Interviewer: The target is a DUF5615 domain-containing protein from Bacteroidota: MRLLFDQNISFRVVKQLRATLPEVVGVRECGLLNADDFQIWEYARQNNYTVVSFDKDIPDIGSVRGFPPKIIWLRTGNLSNQSIISLFKNHFEQFAAFIANERKGCLMIFPASALDNQITEE

The starting design is a 69-residue minibinder: MVELFRDKKGRILLLIRNKDGGPMKAYLVKEKEPYVDEIIRKVESIIENDELLIFSRDKETGEAFLHIN

The predicted pose of the binder on its target:
């Protein structure tokens, strides 16, 4: 499972995940620390990575320019390092299946807790 | 809150509301699910336990699909 984590994800997360997922990289290892979102997207396209991002900007590029690269979009808000690590470990088979699916370009991860506030507004 | 609808093709449509936006529409993984009530209960369990909802987007149609284990 080849993942490229954008600049919003700590290099320590990438290092810890690599013990289980040896093909994961961050922008630091790729020389992309100062890259814009298109440069990250293009690098992933050229090198067969799936991009992991908190930001809508990379998924927006994918919507306009197409897939691959595939995108895992964390619509969770900021997560702790441990929460990100647990997410990829606990959902490994779902992510692997998404990456293998030729019909799917973007995976969106959305917190159920966001729904509670809208229920109370009615 | 999640509202579930069945379309004319037998696909299950979810309407999911978030606190900062309008409803998000998503289809379940398969067009024909033989156990709709079980799927509804699984979605409700995910919400009650404050778990994560995982969606994929079809690259050709743009349709979102909710993944249930």
């Amino acid at each position: 499972m080849r993942l490229l984590f954008d600049q919003n994800i700590s290099f320590r997360v990438v290092k810890q995940l690599r013990a289980t997922l040896p093909e994961v990289v961050g922008v630091r290892e790729c020389g992309l620390l100062n890259a814009d979102d298109f440069q990250i997207w293009e690098y992933a396209r050229q090198n067969n990575y799936t991009v992991v991002s908190f930001d809508k900007d990379i998924p927006d590029i994918g919507s306009v320019r197409g897939f691959p690269p595939k995108i895992i979009w964390l619509r969770t808000g900021n997560l702790s390092n441990q929460s990100i690590i647990s997410l990829f470990k606990n959902h490994f088979e779902q992510f692997a299946a998404f990456i293998a699916n030729e019909r799917k370009g973007c995976l969106m991860i959305f917190p159920a807790s966001a729904l509670d506030n809208q229920i109370t507004e009615e | 809150m999640v509202e579930l609808f069945r379309d004319k093709k037998g696909r299950i449509l979810l309407l999911i509301r978030n606190k900062d936006g309008g409803p998000m529409k998503a289809y379940l993984v398969k067009e024909k699910e033989p156990y709709v009530d079980e799927i509804i209960r699984k979605v409700e369990s995910i919400i009650e336990n404050d778990e994560l909802l995982i969606f994929s987007r079809d690259k050709e149609t743009g349709e979102a699909f909710l993944h249930i284990n």

What does the site look like?

Designer: It centres on a largely hydrophobic target strand, Gly105 to Pro111, with a loop at each end and a nearby helix bearing Gln94 and Phe98. Every structure and outcome here is a model's prediction, and none is measured.

Interviewer: In round one, does the binder mutation Asp50 to His make it better or worse?

Designer: Neither; predicted binding stays comparable. This loop position loses its negative charge, but neither design can be placed reliably on the target, so there are no contacts to compare. The start remains the running best.

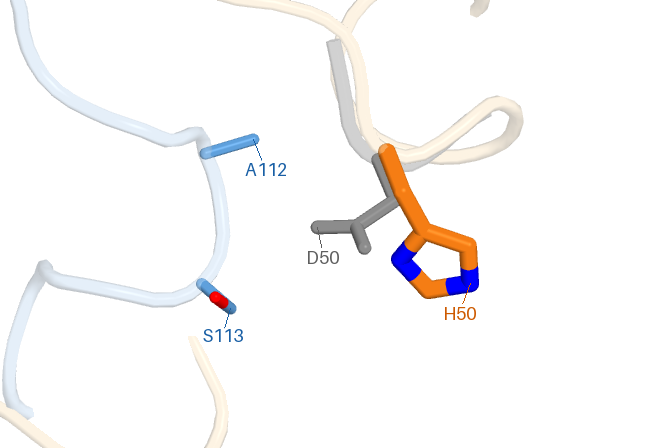
Binder Asp50 to His with target Ala112 and Ser113, the old side chain in gray, the new in orange and target residues in blue. These views use one predicted model apiece and draw its polar contacts as dashes; the description keeps to bonds found in a majority of the models.

Interviewer: Your verdict on Asn18 to Asp with Glu51 to Asp: tighter, looser or the same?

Designer: About the same, as modelled, so neither is kept. The binder's second strand gains a negative charge and an acidic loop residue shortens, while the pose stays uncertain.

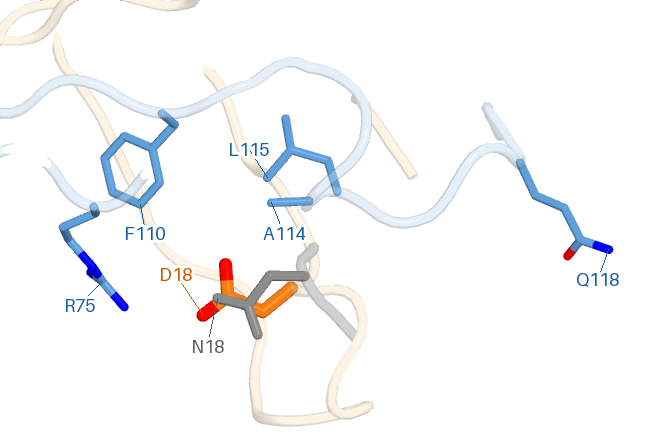
Binder Asn18 to Asp, with target Arg75, Phe110 and Leu115.

Interviewer: Would Leu53 to Pro strengthen the grip?

Designer: No, the predicted grip weakens. Position 53 lies in the binder's fourth strand, and proline lacks the backbone NH that strands use for pairing. That may be the cost, though no dependable pose confirms it.

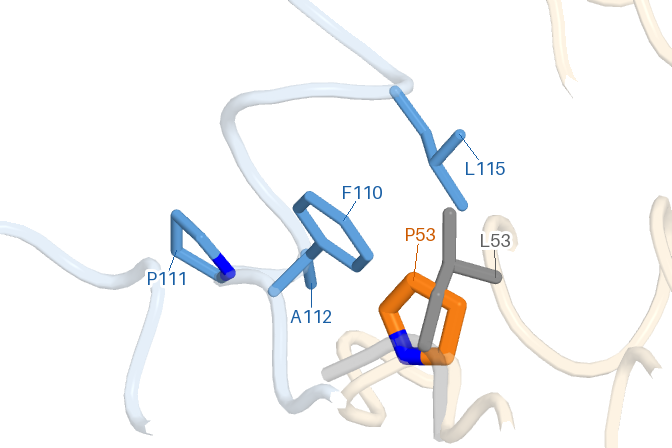
Binder Leu53 to Pro, with target Phe110, Pro111, Ala112 and Leu115.

Interviewer: I only have budget for improvements. Does Ile54 to Ala with Arg57 to Ala qualify?

Designer: It doesn't; computed binding goes down. Both mutations trim fourth-strand side chains, perhaps removing useful packing surface. The placement is still unresolved, and I can't apportion the loss.

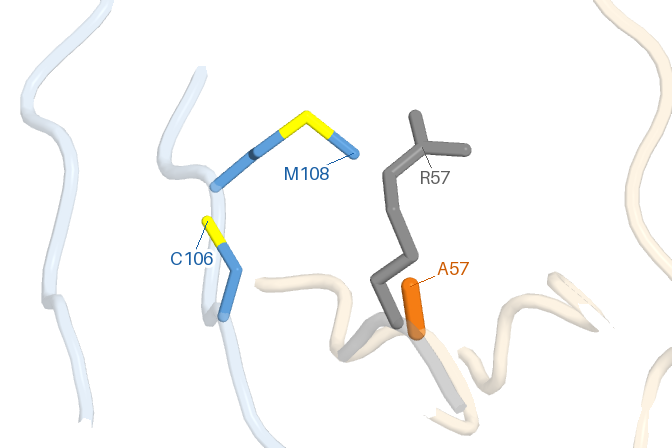
Binder Arg57 to Ala, with target Cys106 and Met108.

Interviewer: Is Glu51 to Gln with Phe55 to Tyr predicted to be the better binder?

Designer: No, predicted worse. The binder's loop loses a charge and a fourth-strand ring gains a hydroxyl. Burying a hydroxyl can be costly, but there are no trustworthy contacts to implicate either mutation.

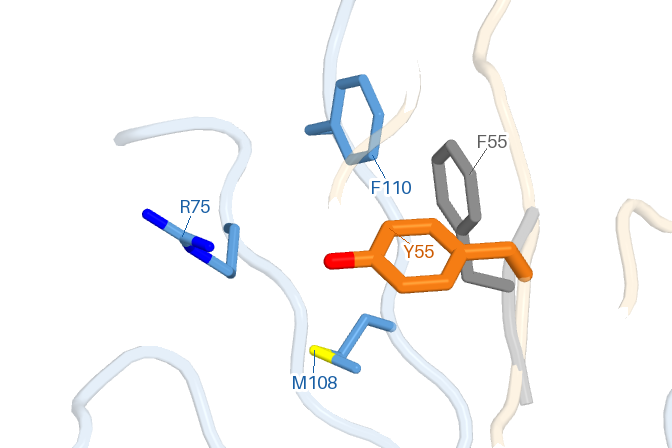
Binder Phe55 to Tyr, with target Arg75, Met108 and Phe110.

Interviewer: Categorise Ile47 to Glu with Leu52 to Phe: does it enhance affinity, reduce it or leave it alone?

Designer: It reduces predicted affinity. A charge replaces a hydrophobic residue in the binder's helix, and the fourth strand gains a bulky ring. Either could disturb packing, but the pose is too uncertain to tell.

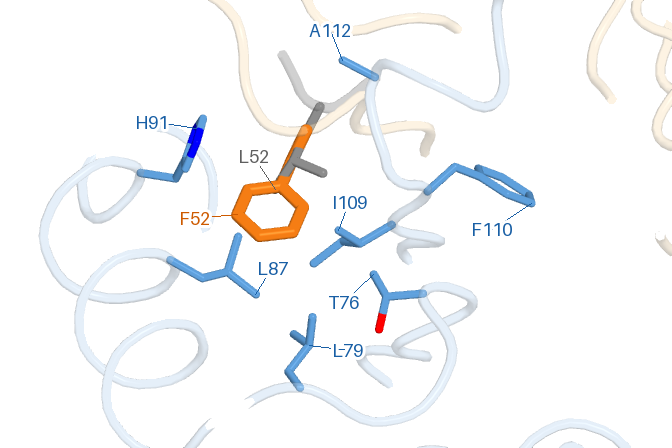
Binder Leu52 to Phe, with target Leu87, His91 and Ile109.

Interviewer: Does Glu51 to Asp with Ser56 to Ala make a better or a worse binder?

Designer: Neither; the prediction is comparable. Shortening the loop residue and removing a fourth-strand hydroxyl still yields no settled placement. The start is still the running best.

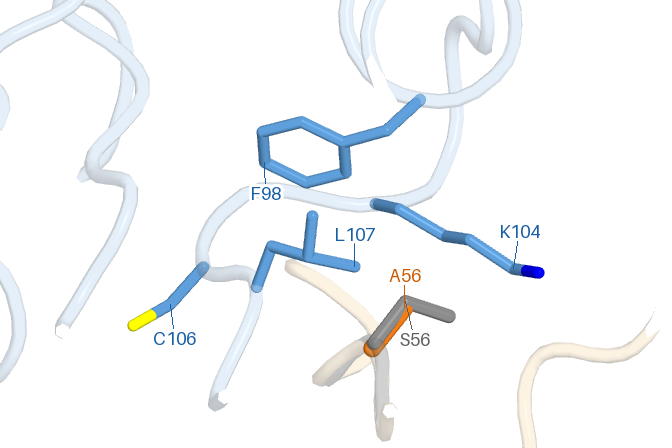
Binder Ser56 to Ala, with target Phe98, Lys104 and Leu107.

Interviewer: And Asp58 to Pro with Glu60 to Lys: tighter, looser or the same?

Designer: Looser, as computed. Proline constrains the backbone at the end of the fourth strand, while lysine reverses a charge in the following loop. No reliable contacts show which matters.

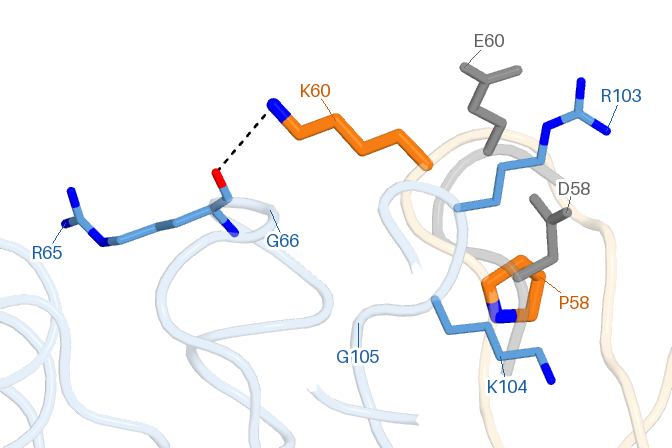
Binder Asp58 to Pro and Glu60 to Lys, with target Arg65, Arg103 and Lys104.

Interviewer: Would Ile54 to Leu with Ser56 to Ala strengthen the grip?

Designer: Yes, predicted binding strengthens, and both mutations enter the running best. The binder now has a well-defined pose. Its Leu54 rests against target His91, Gln94 and Leu107, and its Ala56 against target Lys104.

Ala56 brought no gain alongside Asp51, which points toward Leu54 or the combination. Leucine branches farther from the backbone than isoleucine and may fit better between the target's helix and strand.

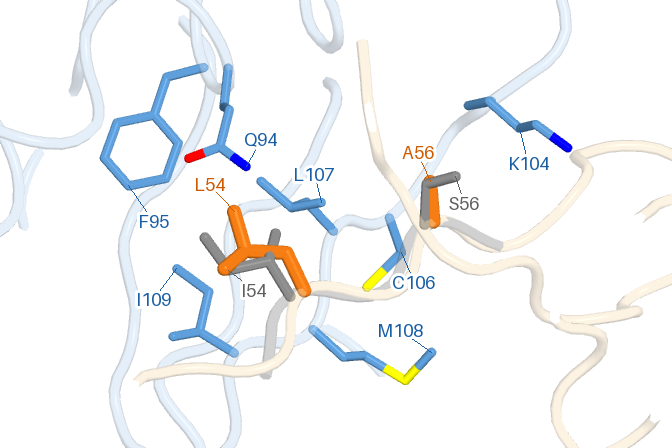
Binder Ile54 to Leu and Ser56 to Ala, with target Gln94, Lys104, Leu107 and Ile109.

Interviewer: Does Met1 to Ile with Leu54 to Tyr earn a place in my budget?

Designer: It doesn't; predicted binding falls sharply, and the pose becomes uncertain again. Binder Met1, in the first strand, only grazed target Asp116, Asn117 and Gln118, whereas Leu54 sat against His91, Gln94 and Leu107. I suspect tyrosine is too large there, though it isn't tested alone.

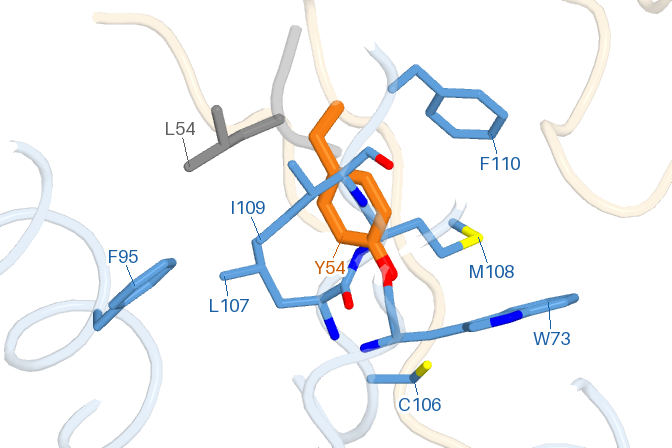
Binder Leu54 to Tyr overlaid on the earlier design's pose, with target Phe95, Leu107 and Ile109.

Interviewer: Is Arg57 to Phe with Lys59 to Pro predicted to bind better?

Designer: No, predicted far worse, with no reliable placement left. Binder Arg57 made backbone hydrogen bonds with target Gly105 and Cys106 and lay against Met108. Binder Lys59, in the adjoining loop, contacted target Phe67 and Arg103 and hydrogen-bonded to the backbones of Glu102 and Arg103. Proline could disrupt that backbone pairing, although phenylalanine may contribute to the loss.

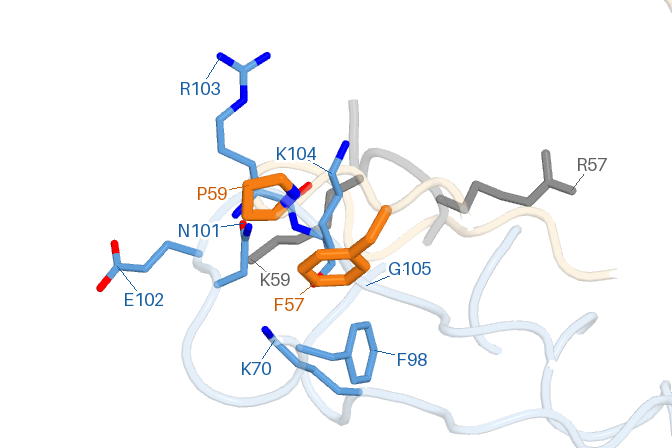
Binder Arg57 to Phe and Lys59 to Pro overlaid on the earlier design's pose, with target Glu102, Arg103, Lys104 and Gly105.

Interviewer: How would you categorise Asp20 to Gln with Pro23 to Ser?

Designer: Strongly affinity-enhancing in the prediction, and both join the running best. Neither old residue had a consistent target contact. Now Gln20, in a binder loop, meets target Ser113, while Ser23, in the third strand, brushes target Leu115, Asp116 and Asn117.

The pose also shifts. Binder Asn18 gains hydrogen bonds to the backbones of target Ala112 and Ser113 and packs against the latter. Binder Met24 leaves target Met108 and Phe110, and binder Ile47 leaves Ala112. Removing a charge and freeing a backbone NH may together let the binder settle against this target loop.

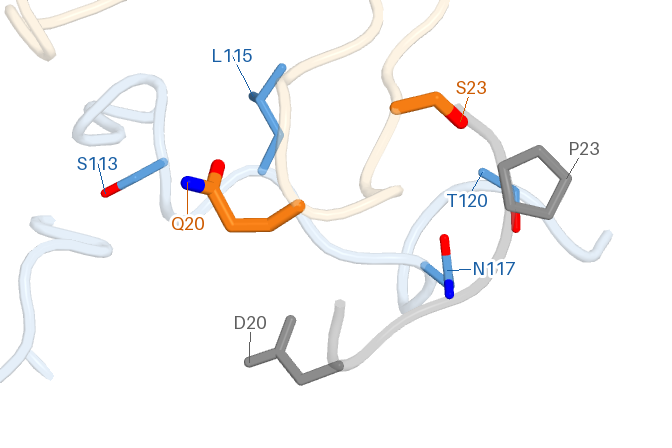
Binder Pro23 to Ser and Asp20 to Gln, with the old binder overlaid on the new pose beside target Ser113, Leu115 and Asn117.

Interviewer: Is the binder better or worse with Leu52 to Ala and Ala56 to Ser?

Designer: Far worse, as modelled. Binder Leu52 packed against target Ile109 and Pro111, but alanine only skims that area. Ser56 keeps alanine's contacts with target Phe98 and Lys104 and adds Leu107, putting a hydroxyl in fairly greasy surroundings.

Despite some new contacts elsewhere, binder Arg57 loses its backbone bonds to target Gly105 and Cys106, and binder Asn18 stops packing against Ser113. Either mutation could be loosening the strand pairing.

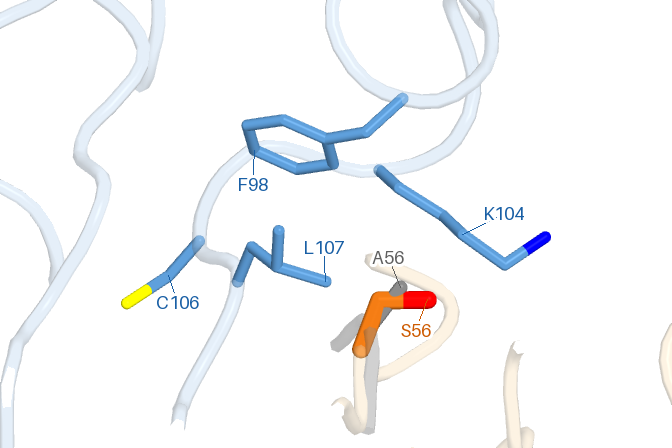
Binder Ala56 to Ser, with target Phe98, Lys104, Cys106 and Leu107.

Interviewer: What's the verdict on Val29 to Asp?

Designer: Predicted tighter, and it joins the running best. Valine in this binder loop made no lasting target contact, whereas aspartate forms a salt bridge with target Lys104. Binder Met24 also regains target Phe110. This mutation comes alone, so it earns the credit, probably through the charge pairing.

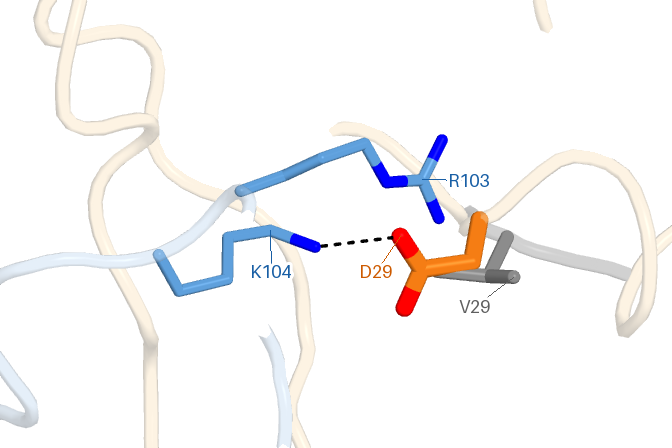
Binder Val29 to Asp, with target Arg103 and Lys104.

Interviewer: Would Met24 to Trp with Arg57 to Tyr strengthen the hold?

Designer: No, the modelled hold weakens. In the binder's third strand, tryptophan keeps methionine's contacts with target Phe110 and Leu115 and adds Met108 and Gln118. Tyr57 retains the backbone bonds and target Met108 but loses Ile119. Among other shifts, binder Ala56 parts from target Phe98. The larger rings may unsettle the fit, but the contacts don't clearly explain the result.

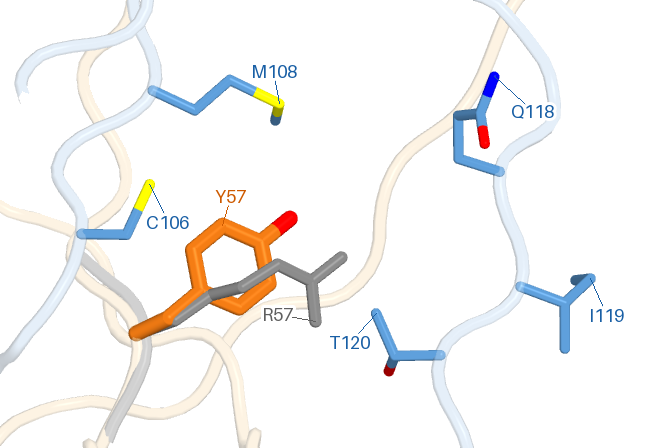
Binder Arg57 to Tyr, with target Cys106, Met108 and Ile119.

Interviewer: Does Ile16 to Met with Glu51 to Lys qualify for the budget?

Designer: It doesn't; predicted binding is about flat, so neither is kept. In the binder's second strand, methionine touches target Leu115 more lightly than isoleucine did, while binder Ile47 regains target Ala112. Position 51 keeps its backbone bond to Ala112, which may be why reversing its charge is tolerated.

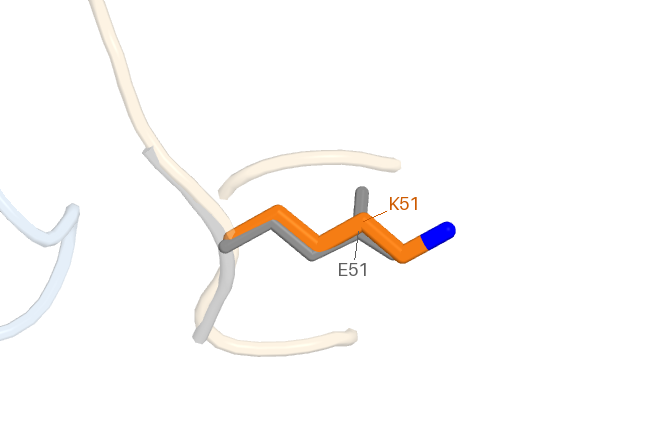
Binder Glu51 to Lys, with no target residue near enough to be drawn.

Interviewer: Is Glu51 to Gly with Lys59 to Val predicted to be better?

Designer: No, predicted comparable, and the running best stands. Binder Gly51 still bonds to the backbone of target Ala112. Val59 loses the bond to target Glu102 but keeps Phe67 and Arg103, including the backbone pairing, and adds Lys104. At both positions the backbone seems to matter more than the side chain.

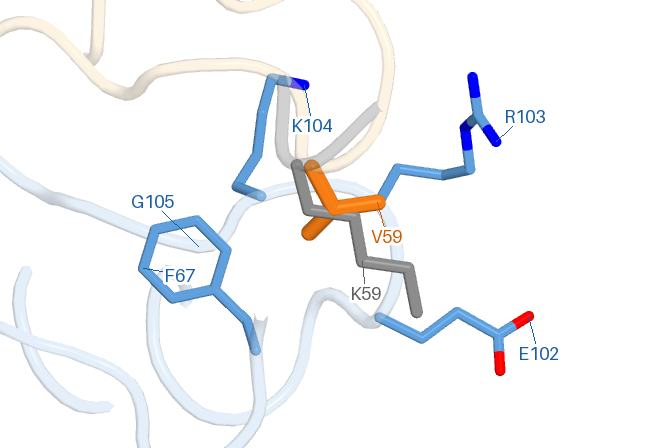
Binder Lys59 to Val, with target Phe67, Glu102, Arg103 and Lys104.

Interviewer: Which design is best overall?

Designer: The one carrying Asp20 to Gln, Pro23 to Ser, Val29 to Asp, Ile54 to Leu and Ser56 to Ala. It is predicted to bind far better than the start, with a confidently modelled interface. Its sequence is: MVELFRDKKGRILLLIRNKQGGSMKAYLDKEKEPYVDEIIRKVESIIENDELLLFARDKETGEAFLHIN

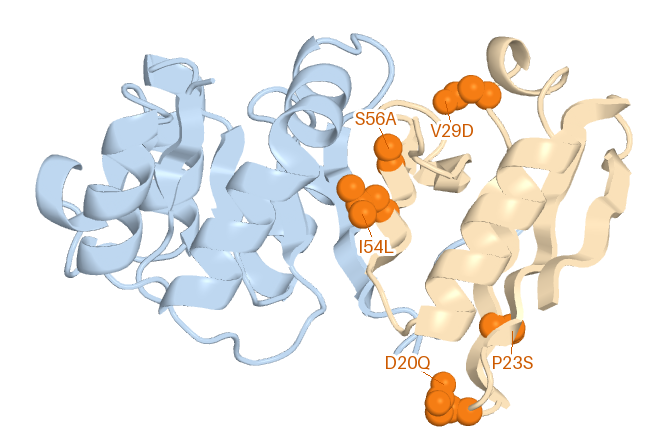
The whole final complex, with the target in pale blue, the binder in pale orange and side chains that differ from the start as orange spheres.

Interviewer: What does this target want from a binder?

Designer: The predictions favor a strand that pairs with the target's own, through backbone bonds from binder positions 51, 53, 55, 57 and 59. Along it, they favor hydrophobic side chains: Leu52 and Leu54 against target Ile109, Leu53 and Phe55 against target Leu115, and a small Ala56 beside target Phe98. Binder Arg57 lays its long side chain against target Met108 and Ile119, while binder His67 meets the target's helix.

Around that core, they favor an acid at binder position 29 facing target Lys104, and neutral polar residues at 18, 20 and 23 along the target loop from Ala112 to Asn117. Position 51 appears permissive.

They disfavor proline at binder position 53. With less certainty, because these mutations came in pairs, they also disfavor proline at 58 or 59, alanine or aromatic rings at 52, 54 and 57, and hydroxyls at 55 and 56.